Side-chain swaps in an antibody Fv against a Vibrio recombinase family protein

The target, a recombinase family protein from Vibrio: MRYGYIVQDSDMGMQLRALDNAGYDQVFQGELSDVVSLLKSDDVLVVWRIDKLAATISGLEKALNDIHQAGASVELVFEKVNSSLGNESMLSQLIGIMKQVEKS

The starting Fv, with heavy (HC) and light (LC) chains each numbered sequentially: VH: QVQLVQSGAEVKKPGASVKVSCKASGYTFTNFNINWVRQAPGQGLEWMGWINPDSGDTNYAQKVQGRVTMTADTSTSTAYMDLRSLRSDDTAVYYCARQITFYNNPNSAILSVWGQGTTVTVSS VL: DIVMTQTPLSLSVTPGQPASISCKSSQSLLDSLGVLLLYWYLQKPGQPPQLLIYEVSNRFSGVPDRFSGSGSGTDFTLKISRVEAEDVGIYYCMQTRNGPWTFGQGTKVEIK

Modelled complex:
């Protein structure tokens, strides 16, 4: 199942448009932890942009770990990234680089 | 951690009223409806209604319409259910439950987190 | 009101054996988006209800895969492939298609 995730903010129109283009079965607005509790193996969490998933690099790491522990993946529409099993190490490496840049 | 903690047991006489509280923690209280469900001794579950804590909007089961008032205090993250003109058949355990609703489907209602229940006994 | 009818009302099962619970609604639970608004809850002894399955067949997080749901229109089934001691309790189906939201009568599952 494909779950769209949106955050209530000034970007609501862009988030909904991105989800419409990517395709979804249901859309959830609210706390990320609540939508993660709905996820099963092979589900996809569809989010417009990485900053809607988490506000910090540490928060992003936690979010991805929680999603993958449920057996699900995340699709980032704007970044054109999918955290499926084939792409998991690439996303982890990108987070590592972002942490290095953040420390500079 | 998401948690709903309810007020303690109540013993009432017919004709009195009762107000049960449900204190929420671990999430943004105003983002989710709170439902009230009761269970008479040895009986099944009966939905009583919900409240939207942000707007104050309510939806009551017809059976209790006119006798129930559901409110929310956003400053304390607490929902309340006030049941008036109590009868012996109102004796039940009263549960609060947090609702998840999909943005694109307002009829979806996932009662994912429940309070521990509050026993209300109405006897003469 | 949509009446939800569960059968059987009581079920005694040998551990490791399958169990099946039927829920029938008096009206279609299909909404305008093609979603069937049917839910399953378990109430273990002395506990509040807990969510098992939402929208017919979706297991909630932490629910073992021995639980499965199916159905269409007005006919729904919860299956437990191998009943364990921790599965004892009362199972309720619930609809949110129309207000008032209604539960089935409950099915008590016990271990022989």
């Amino acid at each position: 199942m494909r779950y769209g995730y949106i955050v209530q903010d000034s970007d609501m129109g862009m988030q909904l448009r991105a989800l419409d283009n990517a395709g979804y079965d249901q859309v959830f607005q609210g706390e990320l932890s609540d939508v993660v509790s709905l996820l099963k193996s092979d589900d996809v969490l569809v989010v417009w942009r990485i900053d809607k998933l988490a506000a910090t690099i540490s928060g992003l790491e936690k979010a991805l770990n929680d999603i993958h522990q449920a057996g699900a993946s995340v699709e980032l529409v704007f970044e054109k990234v999918n955290s499926s099993l084939g792409n998991e190490s690439m996303l982890s490496q990108l987070i590592g680089i972002m942490k290095q840049v953040e420390k500079s | 951690q998401v948690q709903l903690v309810q007020s303690g047991a109540e013993v009432k006489k017919p004709g009195a009223s009762v107000k049960v509280s449900c204190k929420a923690s671990g999430y943004t209280f105003t983002n989710f409806n709170i439902n009230w469900v009761r269970q008479a001794p040895g009986q099944g579950l009966e939905w009583m209604g919900w409240i939207n804590p942000d707007s104050g909007d309510t939806n009551y089961a017809q059976k209790v319409q006119g006798r129930v008032t559901m409110t929310a205090d956003t400053s304390t993250s607490t929902a309340y259910m006030d049941l008036r003109s109590l009868r012996s058949d109102d004796t039940a355990v009263y549960y609060c439950a947090r609702q998840i609703t999909f943005y694109n489907n307002p009829n979806s209602a996932i009662l994912s987190v429940w309070g521990q229940g509050t026993t209300v006994t109405v006897s003469s | 009101d949509i009446v939800m009818t569960q059968t059987p009302l009581s079920l005694s099962v040998t551990p490791g054996q399958p169990a099946s619970i039927s829920c029938k609604s008096s009206q279609s639970l299909l909404d305008s988006l093609g979603v069937l608004l049917l839910y399953w809850y378990l109430q273990k002894p002395g506990q509040p209800p807990q969510l098992l399955i939402y929208e017919v067949s979706n297991r909630f997080s932490g629910v073992p895969d021995r639980f499965s749901g199916s159905g269409s229109g007005t006919d729904f089934t919860l299956k437990i492939s191998r009943v364990e001691a921790e599965d004892v309790g009362i199972y309720y189906c619930m609809q949110t298609r129309n207000g008032p939201w209604t539960f089935g009568q409950g099915t008590k599952v016990e271990i022989k």

All structures and binding effects here are model predictions, and experiments might show otherwise.

1. HC Phe102, in CDR-H3, lies against target Tyr3, Gln26, Val27, Phe28 and Leu38. Is the candidate with HC F102M predicted to bind more weakly or more strongly? Result: Much more weakly, and the starting design remains the template. No reliable pose emerges. Methionine is hydrophobic too, but this partly aromatic patch probably needs a broad, rigid ring.

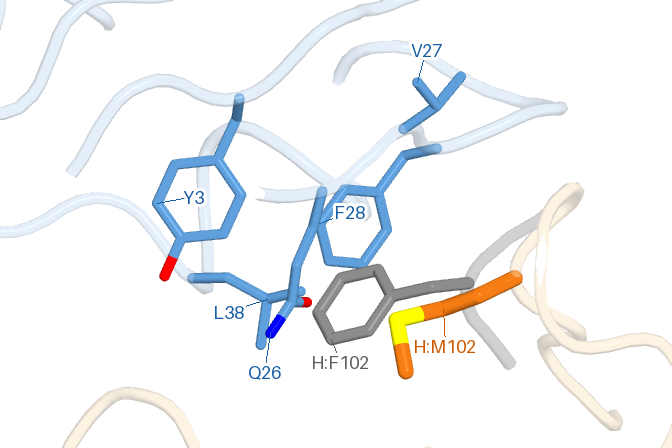
HC F102M beside target Tyr3, Gln26, Val27, Phe28 and Leu38, with the old side chain gray, the new one orange and the target blue. Only one of the repeated predictions is pictured each time, with dashes for its possible hydrogen bonds; the text follows the consensus of the predictions, so the two can differ.

2. HC Asn31, in CDR-H1, grazes target Glu31. LC framework residue Tyr54 touches target Leu38 and hydrogen-bonds to its backbone and to target Tyr3. Following HC N31Y and LC Y54R, how does predicted binding compare with the template's? Result: It is better, and this candidate becomes the template. HC Tyr31 rests on target Gly30, LC Arg54 keeps the Tyr3 bond and Leu38 contact, and HC Thr28 gains a backbone bond to target Glu31. A ring may suit glycine's exposed backbone, but neither swap can be credited alone.

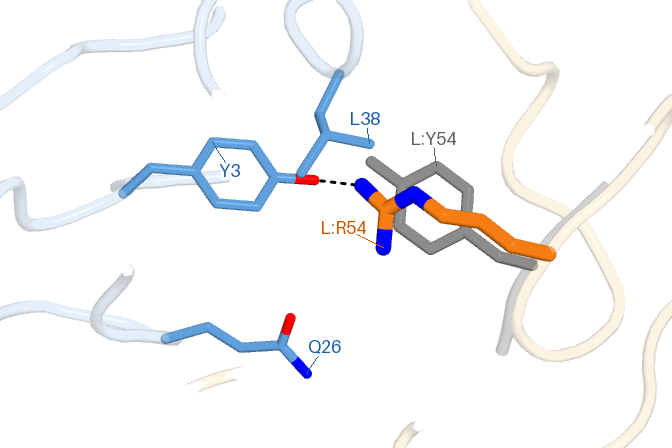
LC Y54R with target Tyr3, Gln26 and Leu38.

3. HC Thr28 hydrogen-bonds to target Glu31, HC Phe32 touches target Phe28, Gly30 and Glu31, and LC Val56 has no lasting contact. Does HC T28I/F32H with LC V56G do anything to predicted binding? Result: Yes, it strengthens it, and all three swaps enter the template. HC Ile28 keeps the backbone bond and leans on Glu31, HC His32 hydrogen-bonds to target Asp34, and HC Ile110 now meets target Leu38. LC Gly56 stays out of contact. A polar ring plausibly suits this acidic stretch, though its share of the gain is unknown.

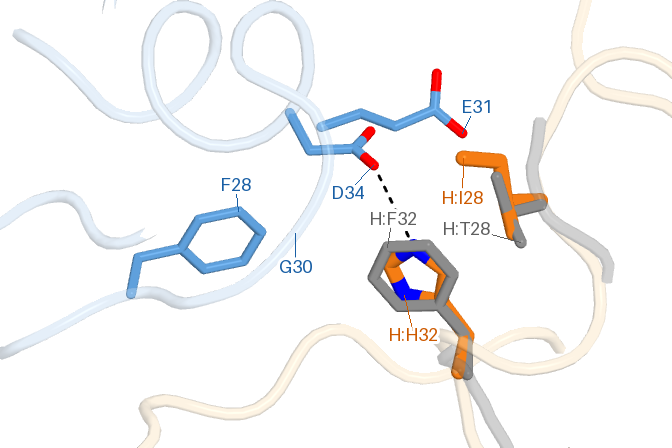
HC T28I/F32H with target Phe28, Gly30, Glu31 and Asp34.

4. HC Phe102 still spans target Tyr3, Gln26, Val27, Phe28 and Leu38. Does HC F102I affect how the Fv is modelled to bind? Result: It seems to: binding weakens sharply, so the template stands. Isoleucine reaches only target Phe28, and neighboring HC Ile100 and Asn104 lose contacts too. A short, branched side chain apparently cannot cover the surface that the ring does.

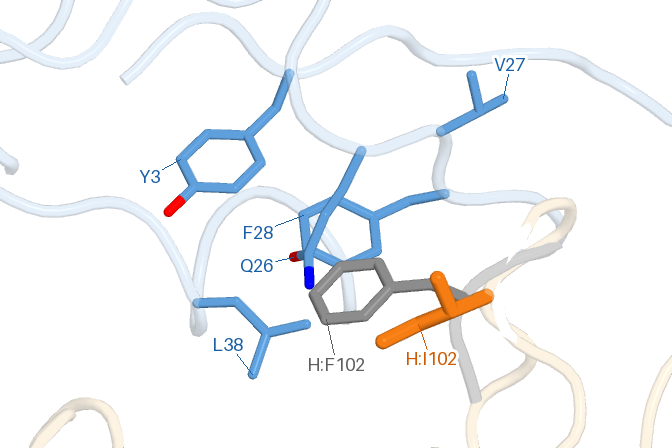
HC F102I with target Tyr3, Gln26, Val27, Phe28 and Leu38.

5. In the template, LC Arg54 touches target Leu38 and hydrogen-bonds to its backbone and to target Tyr3, while LC Asn58, in CDR-L2, brushes target Lys40. Is LC R54N/N58D predicted to be weaker or stronger? Result: Weaker, and both swaps are dropped. LC Asn54 only grazes Leu38, probably being too short to make arginine's bonds. LC Asp58 skims target Met1, Tyr3 and Lys40 without forming the salt bridge its charge might allow.

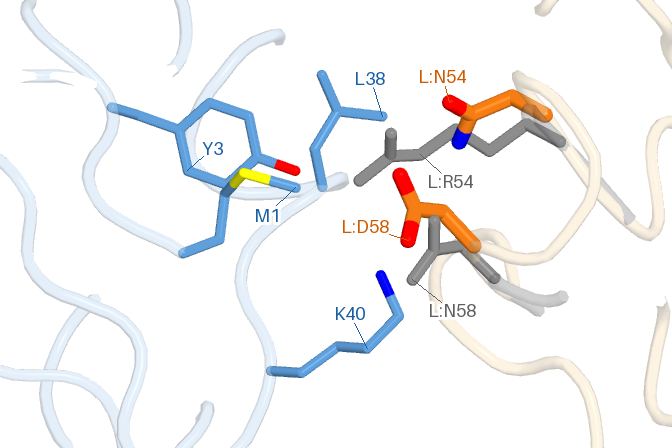
LC R54N/N58D with target Met1, Tyr3, Leu38 and Lys40.

6. HC Ile28 contacts target Glu31, HC Arg98 forms a salt bridge with target Asp34, and HC Ile100 touches target Phe28 and Asp34. After HC I28Y/R98K/I100V, how does the candidate's computed binding compare? Result: It is far worse than that of the template, which stays. All three new residues keep their predecessors' partners, including the salt bridge, so the contacts do not explain the loss. Even conservative swaps may disturb the fit, but none is isolated here.

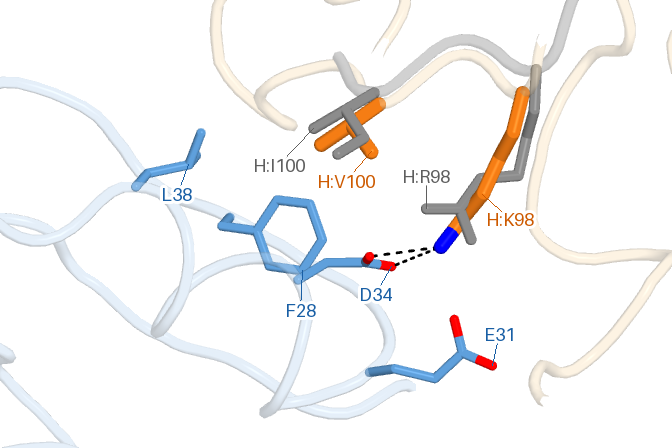
HC R98K/I100V with target Phe28, Glu31, Asp34 and Leu38.

7. HC Thr101, in CDR-H3, makes only glancing contact with target Phe28. Does HC T101K do anything to predicted binding at all? Result: Yes, it weakens it, and the swap is discarded. Lysine brushes target Phe28 and Gln29 without finding a partner for its charge. The contacts say little, although the branched threonine may help hold the loop's shape.

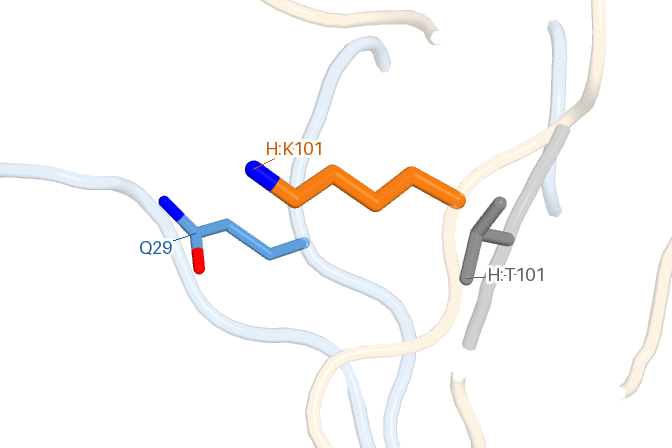
HC T101K near target Gln29.

8. HC Ile28 contacts target Glu31, HC Tyr31 covers target Gly30 and Glu31, and HC Phe102 occupies the patch between target Tyr3 and Phe28. Does HC I28K/Y31Q/F102I affect modelled binding? Result: It seems to: binding weakens, and the template is kept. HC Lys28 retains only the backbone bond, HC Gln31 only Gly30, and HC Ile102 only Phe28. The drop is smaller than with F102I alone, perhaps because HC Thr101 gains a backbone bond with target Gln29.

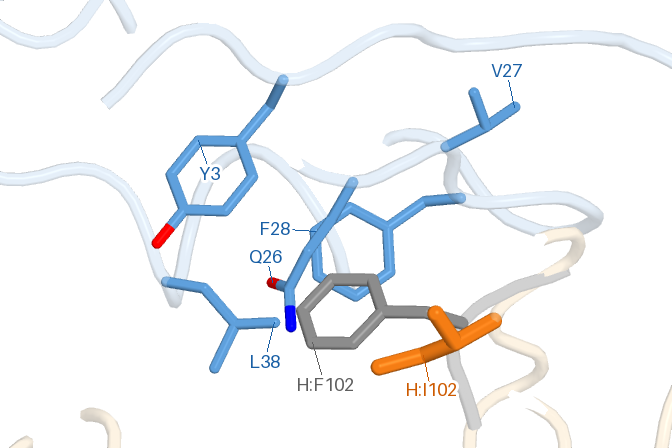
HC F102I with target Tyr3, Gln26, Val27, Phe28 and Leu38.

9. HC Ile100 sits against target Phe28 and Asp34, and LC Arg54 engages target Tyr3 and Leu38. Is predicted binding weaker or stronger with HC I100R and LC R54Y? Result: Much weaker, and neither swap is kept. The model cannot place this Fv with confidence. Since the starting design docks with LC Tyr54, suspicion falls on HC Arg100, which may crowd the site and repel HC Arg98 despite the nearby acid.

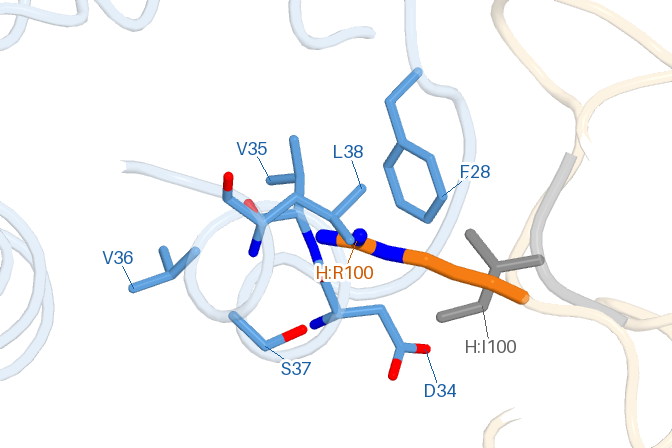
HC I100R laid onto the earlier design's pose, with target Phe28 and Asp34 through Leu38.

10. HC Phe102 covers the patch around target Phe28, HC Asn104 touches target Gln26 and hydrogen-bonds to the Val27 backbone, and LC Arg54 bonds to target Tyr3. Following HC F102L/N104Y and LC R54F, how does predicted binding compare? Result: It is far worse, so the template holds. There is no dependable pose to inspect. Losing the ring at HC 102 could be enough, and both other swaps also replace a hydrogen-bonding side chain.

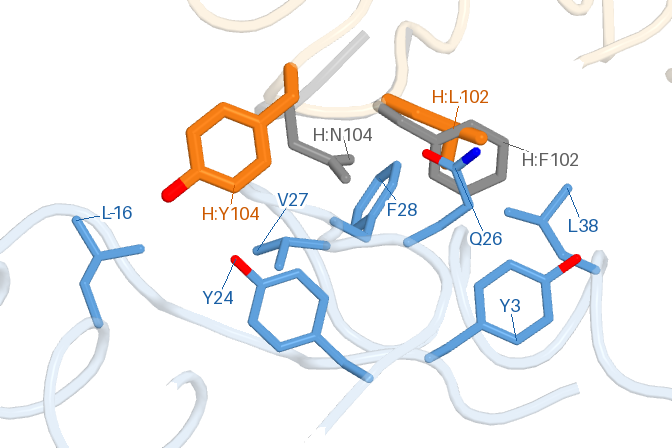
HC F102L/N104Y with target Tyr3, Leu16, Tyr24, Gln26, Val27, Phe28 and Leu38.

11. LC Arg54 bonds to target Tyr3 and shares target Leu38 with LC Phe60, in CDR-L2. Does LC R54Y/F60W do anything to computed binding? Result: Yes, it weakens it, and the template is unchanged. LC Tyr54 keeps only the Tyr3 bond. LC Trp60 still touches Leu38, but HC Ile110 no longer does. The bulkier rings may fit poorly together around this leucine, though either swap could be responsible.

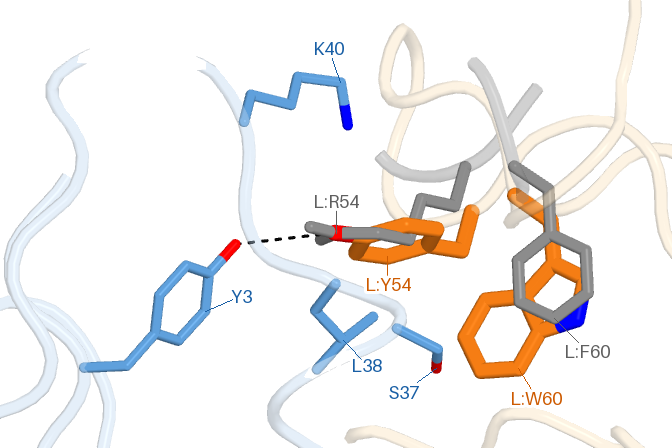
LC R54Y/F60W with target Tyr3, Ser37, Leu38 and Lys40.

12. HC Ile110, late in CDR-H3, rests against target Leu38. Does HC I110F affect how the candidate is predicted to bind? Result: It seems to: binding improves, making this the template. Phenylalanine keeps the Leu38 contact, HC Asn104 reaches target Tyr24, and the LC Arg59 backbone bonds to target Lys40, although HC Ile100 leaves target Phe28. Those two new contacts also appear in the weaker candidate 11, so fuller hydrophobic cover of Leu38 is the likelier cause.

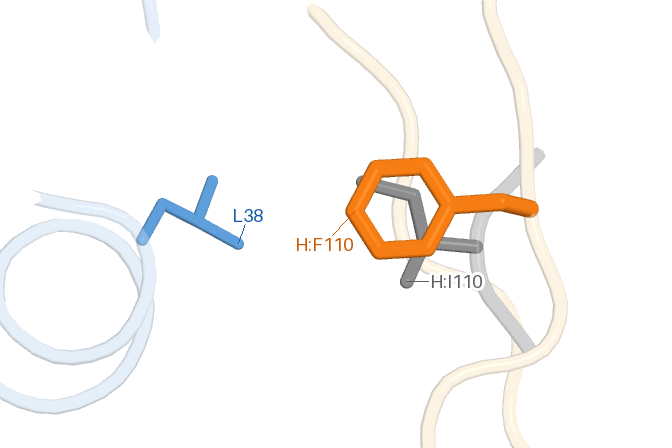
HC I110F against target Leu38.

13. LC Phe60 also lies against target Leu38. Is the candidate with LC F60L expected to be weaker or stronger? Result: Neither, and the template keeps phenylalanine. Leucine only skims target Leu38 and Lys40, and LC Ser61 loses its bond to the target Ser37 backbone. These contacts at the rim appear to contribute little.

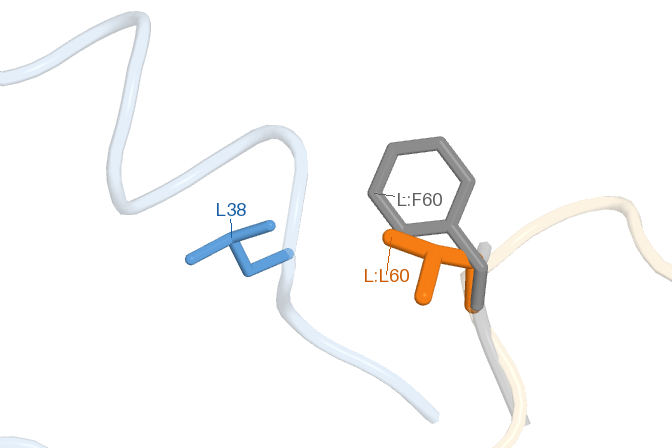
LC F60L near target Leu38.

14. HC Ile100 now touches just target Asp34. Following HC I100L, how does modelled binding compare with the template's? Result: It is comparable, and the swap is not adopted. Leucine contacts target Phe28 instead, and HC Asn104 adds a hydrogen bond to target Gln26. A hydrophobic side chain of the same size seems to serve equally well.

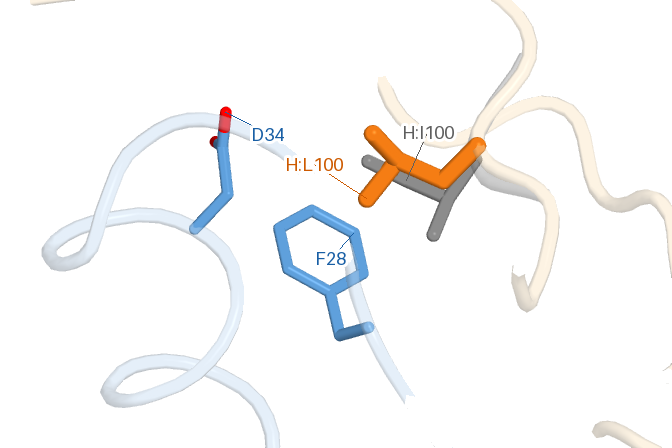
HC I100L with target Phe28 and Asp34.

15. HC Asn104 touches target Tyr24, Gln26 and Val27 and hydrogen-bonds to the Val27 backbone. Does HC N104L do anything to predicted binding? Result: Yes, it weakens it greatly, and asparagine stays. Leucine still meets Tyr24 and Val27 but loses Gln26 and the hydrogen bond. Because the two side chains are similar in size, the amide's pairing with the target strand is probably what matters.

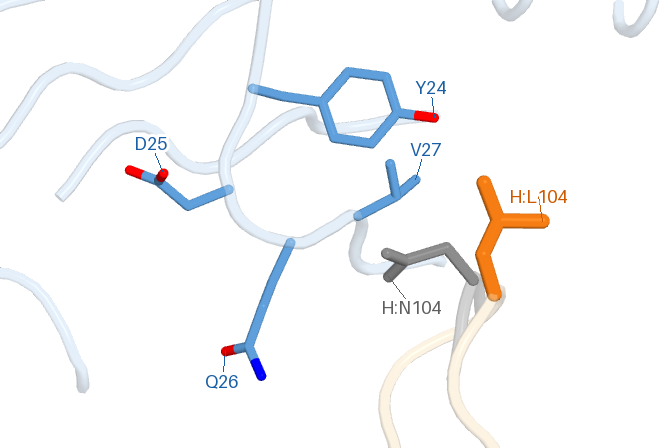
HC N104L with target Tyr24, Asp25, Gln26 and Val27.

16. Alongside HC Asn104 and its bond to target Val27, LC Glu55 in CDR-L2 hydrogen-bonds to target Gln26. Does HC N104H with LC E55A affect computed binding? Result: It seems to: binding falls steeply, and both swaps are rejected. HC His104 touches target Tyr24 and Val27 without the backbone bond, and LC Ala55 makes no lasting contact. Histidine, though polar, may lack the needed geometry, but the two losses cannot be separated.

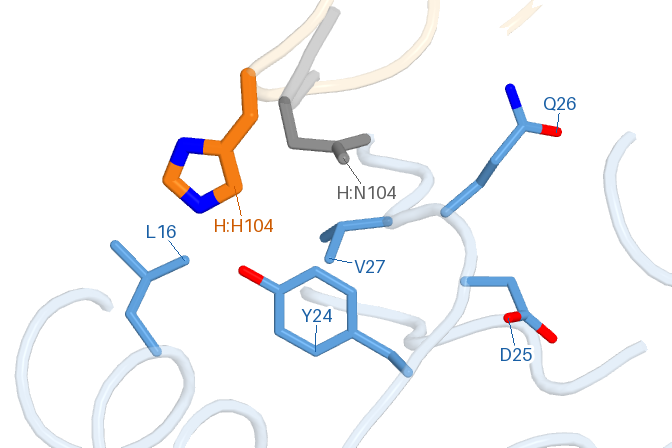
HC N104H with target Leu16, Tyr24, Asp25, Gln26 and Val27.

17. HC Tyr31 lies over target Gly30 and Glu31. Is HC Y31W predicted to be weaker or stronger? Result: Neither, so the template remains. Tryptophan covers the same residues, while HC His32 moves its hydrogen bond from target Asp34 to Glu31. This loop seems to accept either ring, with no reward for extra area.

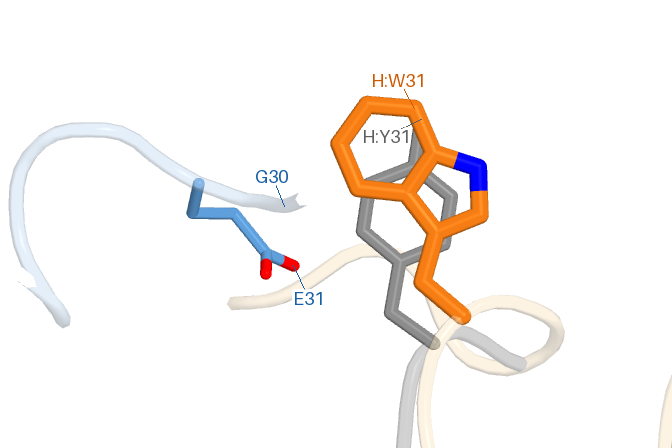
HC Y31W over target Gly30 and Glu31.

The best design is candidate 12, which carries HC T28I/N31Y/F32H/I110F and LC Y54R/V56G and is predicted to bind far better than the start: VH: QVQLVQSGAEVKKPGASVKVSCKASGYIFTYHNINWVRQAPGQGLEWMGWINPDSGDTNYAQKVQGRVTMTADTSTSTAYMDLRSLRSDDTAVYYCARQITFYNNPNSAFLSVWGQGTTVTVSS VL: DIVMTQTPLSLSVTPGQPASISCKSSQSLLDSLGVLLLYWYLQKPGQPPQLLIREGSNRFSGVPDRFSGSGSGTDFTLKISRVEAEDVGIYYCMQTRNGPWTFGQGTKVEIK

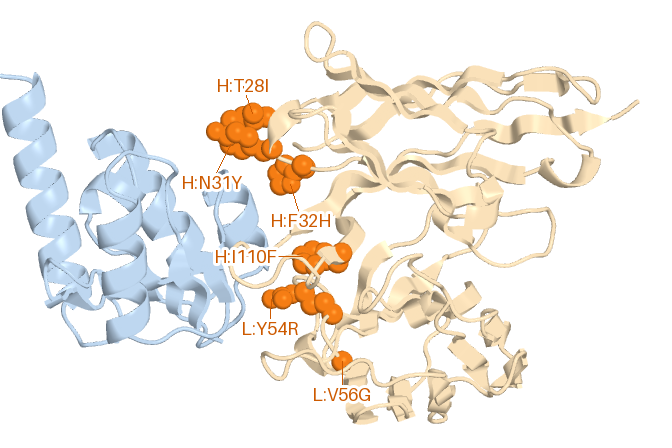
The final complex, with the target pale blue, the binder pale orange and side chains that differ from the start as orange spheres.

The predictions favor a binder whose CDR-H3 grips the target strand from Gln26 to Phe28. That calls for phenylalanine at HC 102 and asparagine at HC 104, bonded to the Val27 backbone. Between them HC Tyr103, never varied, pairs with the same backbone and reaches target Ile6, Met12 and Leu16. Around target Leu38, the models prefer phenylalanine at HC 110 and a long hydrogen-bond donor, arginine, at LC 54.

Target Glu31 and Asp34 are met by HC Ile28, Tyr31, His32 and Arg98, and target Gln26 by LC Glu55, though their individual contributions are unresolved. There is room for tyrosine or tryptophan at HC 31, isoleucine or leucine at HC 100, and phenylalanine or leucine at LC 60. The predictions argue against non-aromatic residues at HC 102, losing the amide at HC 104, lysine at HC 101 and, less certainly, arginine at HC 100 or a short side chain at LC 54.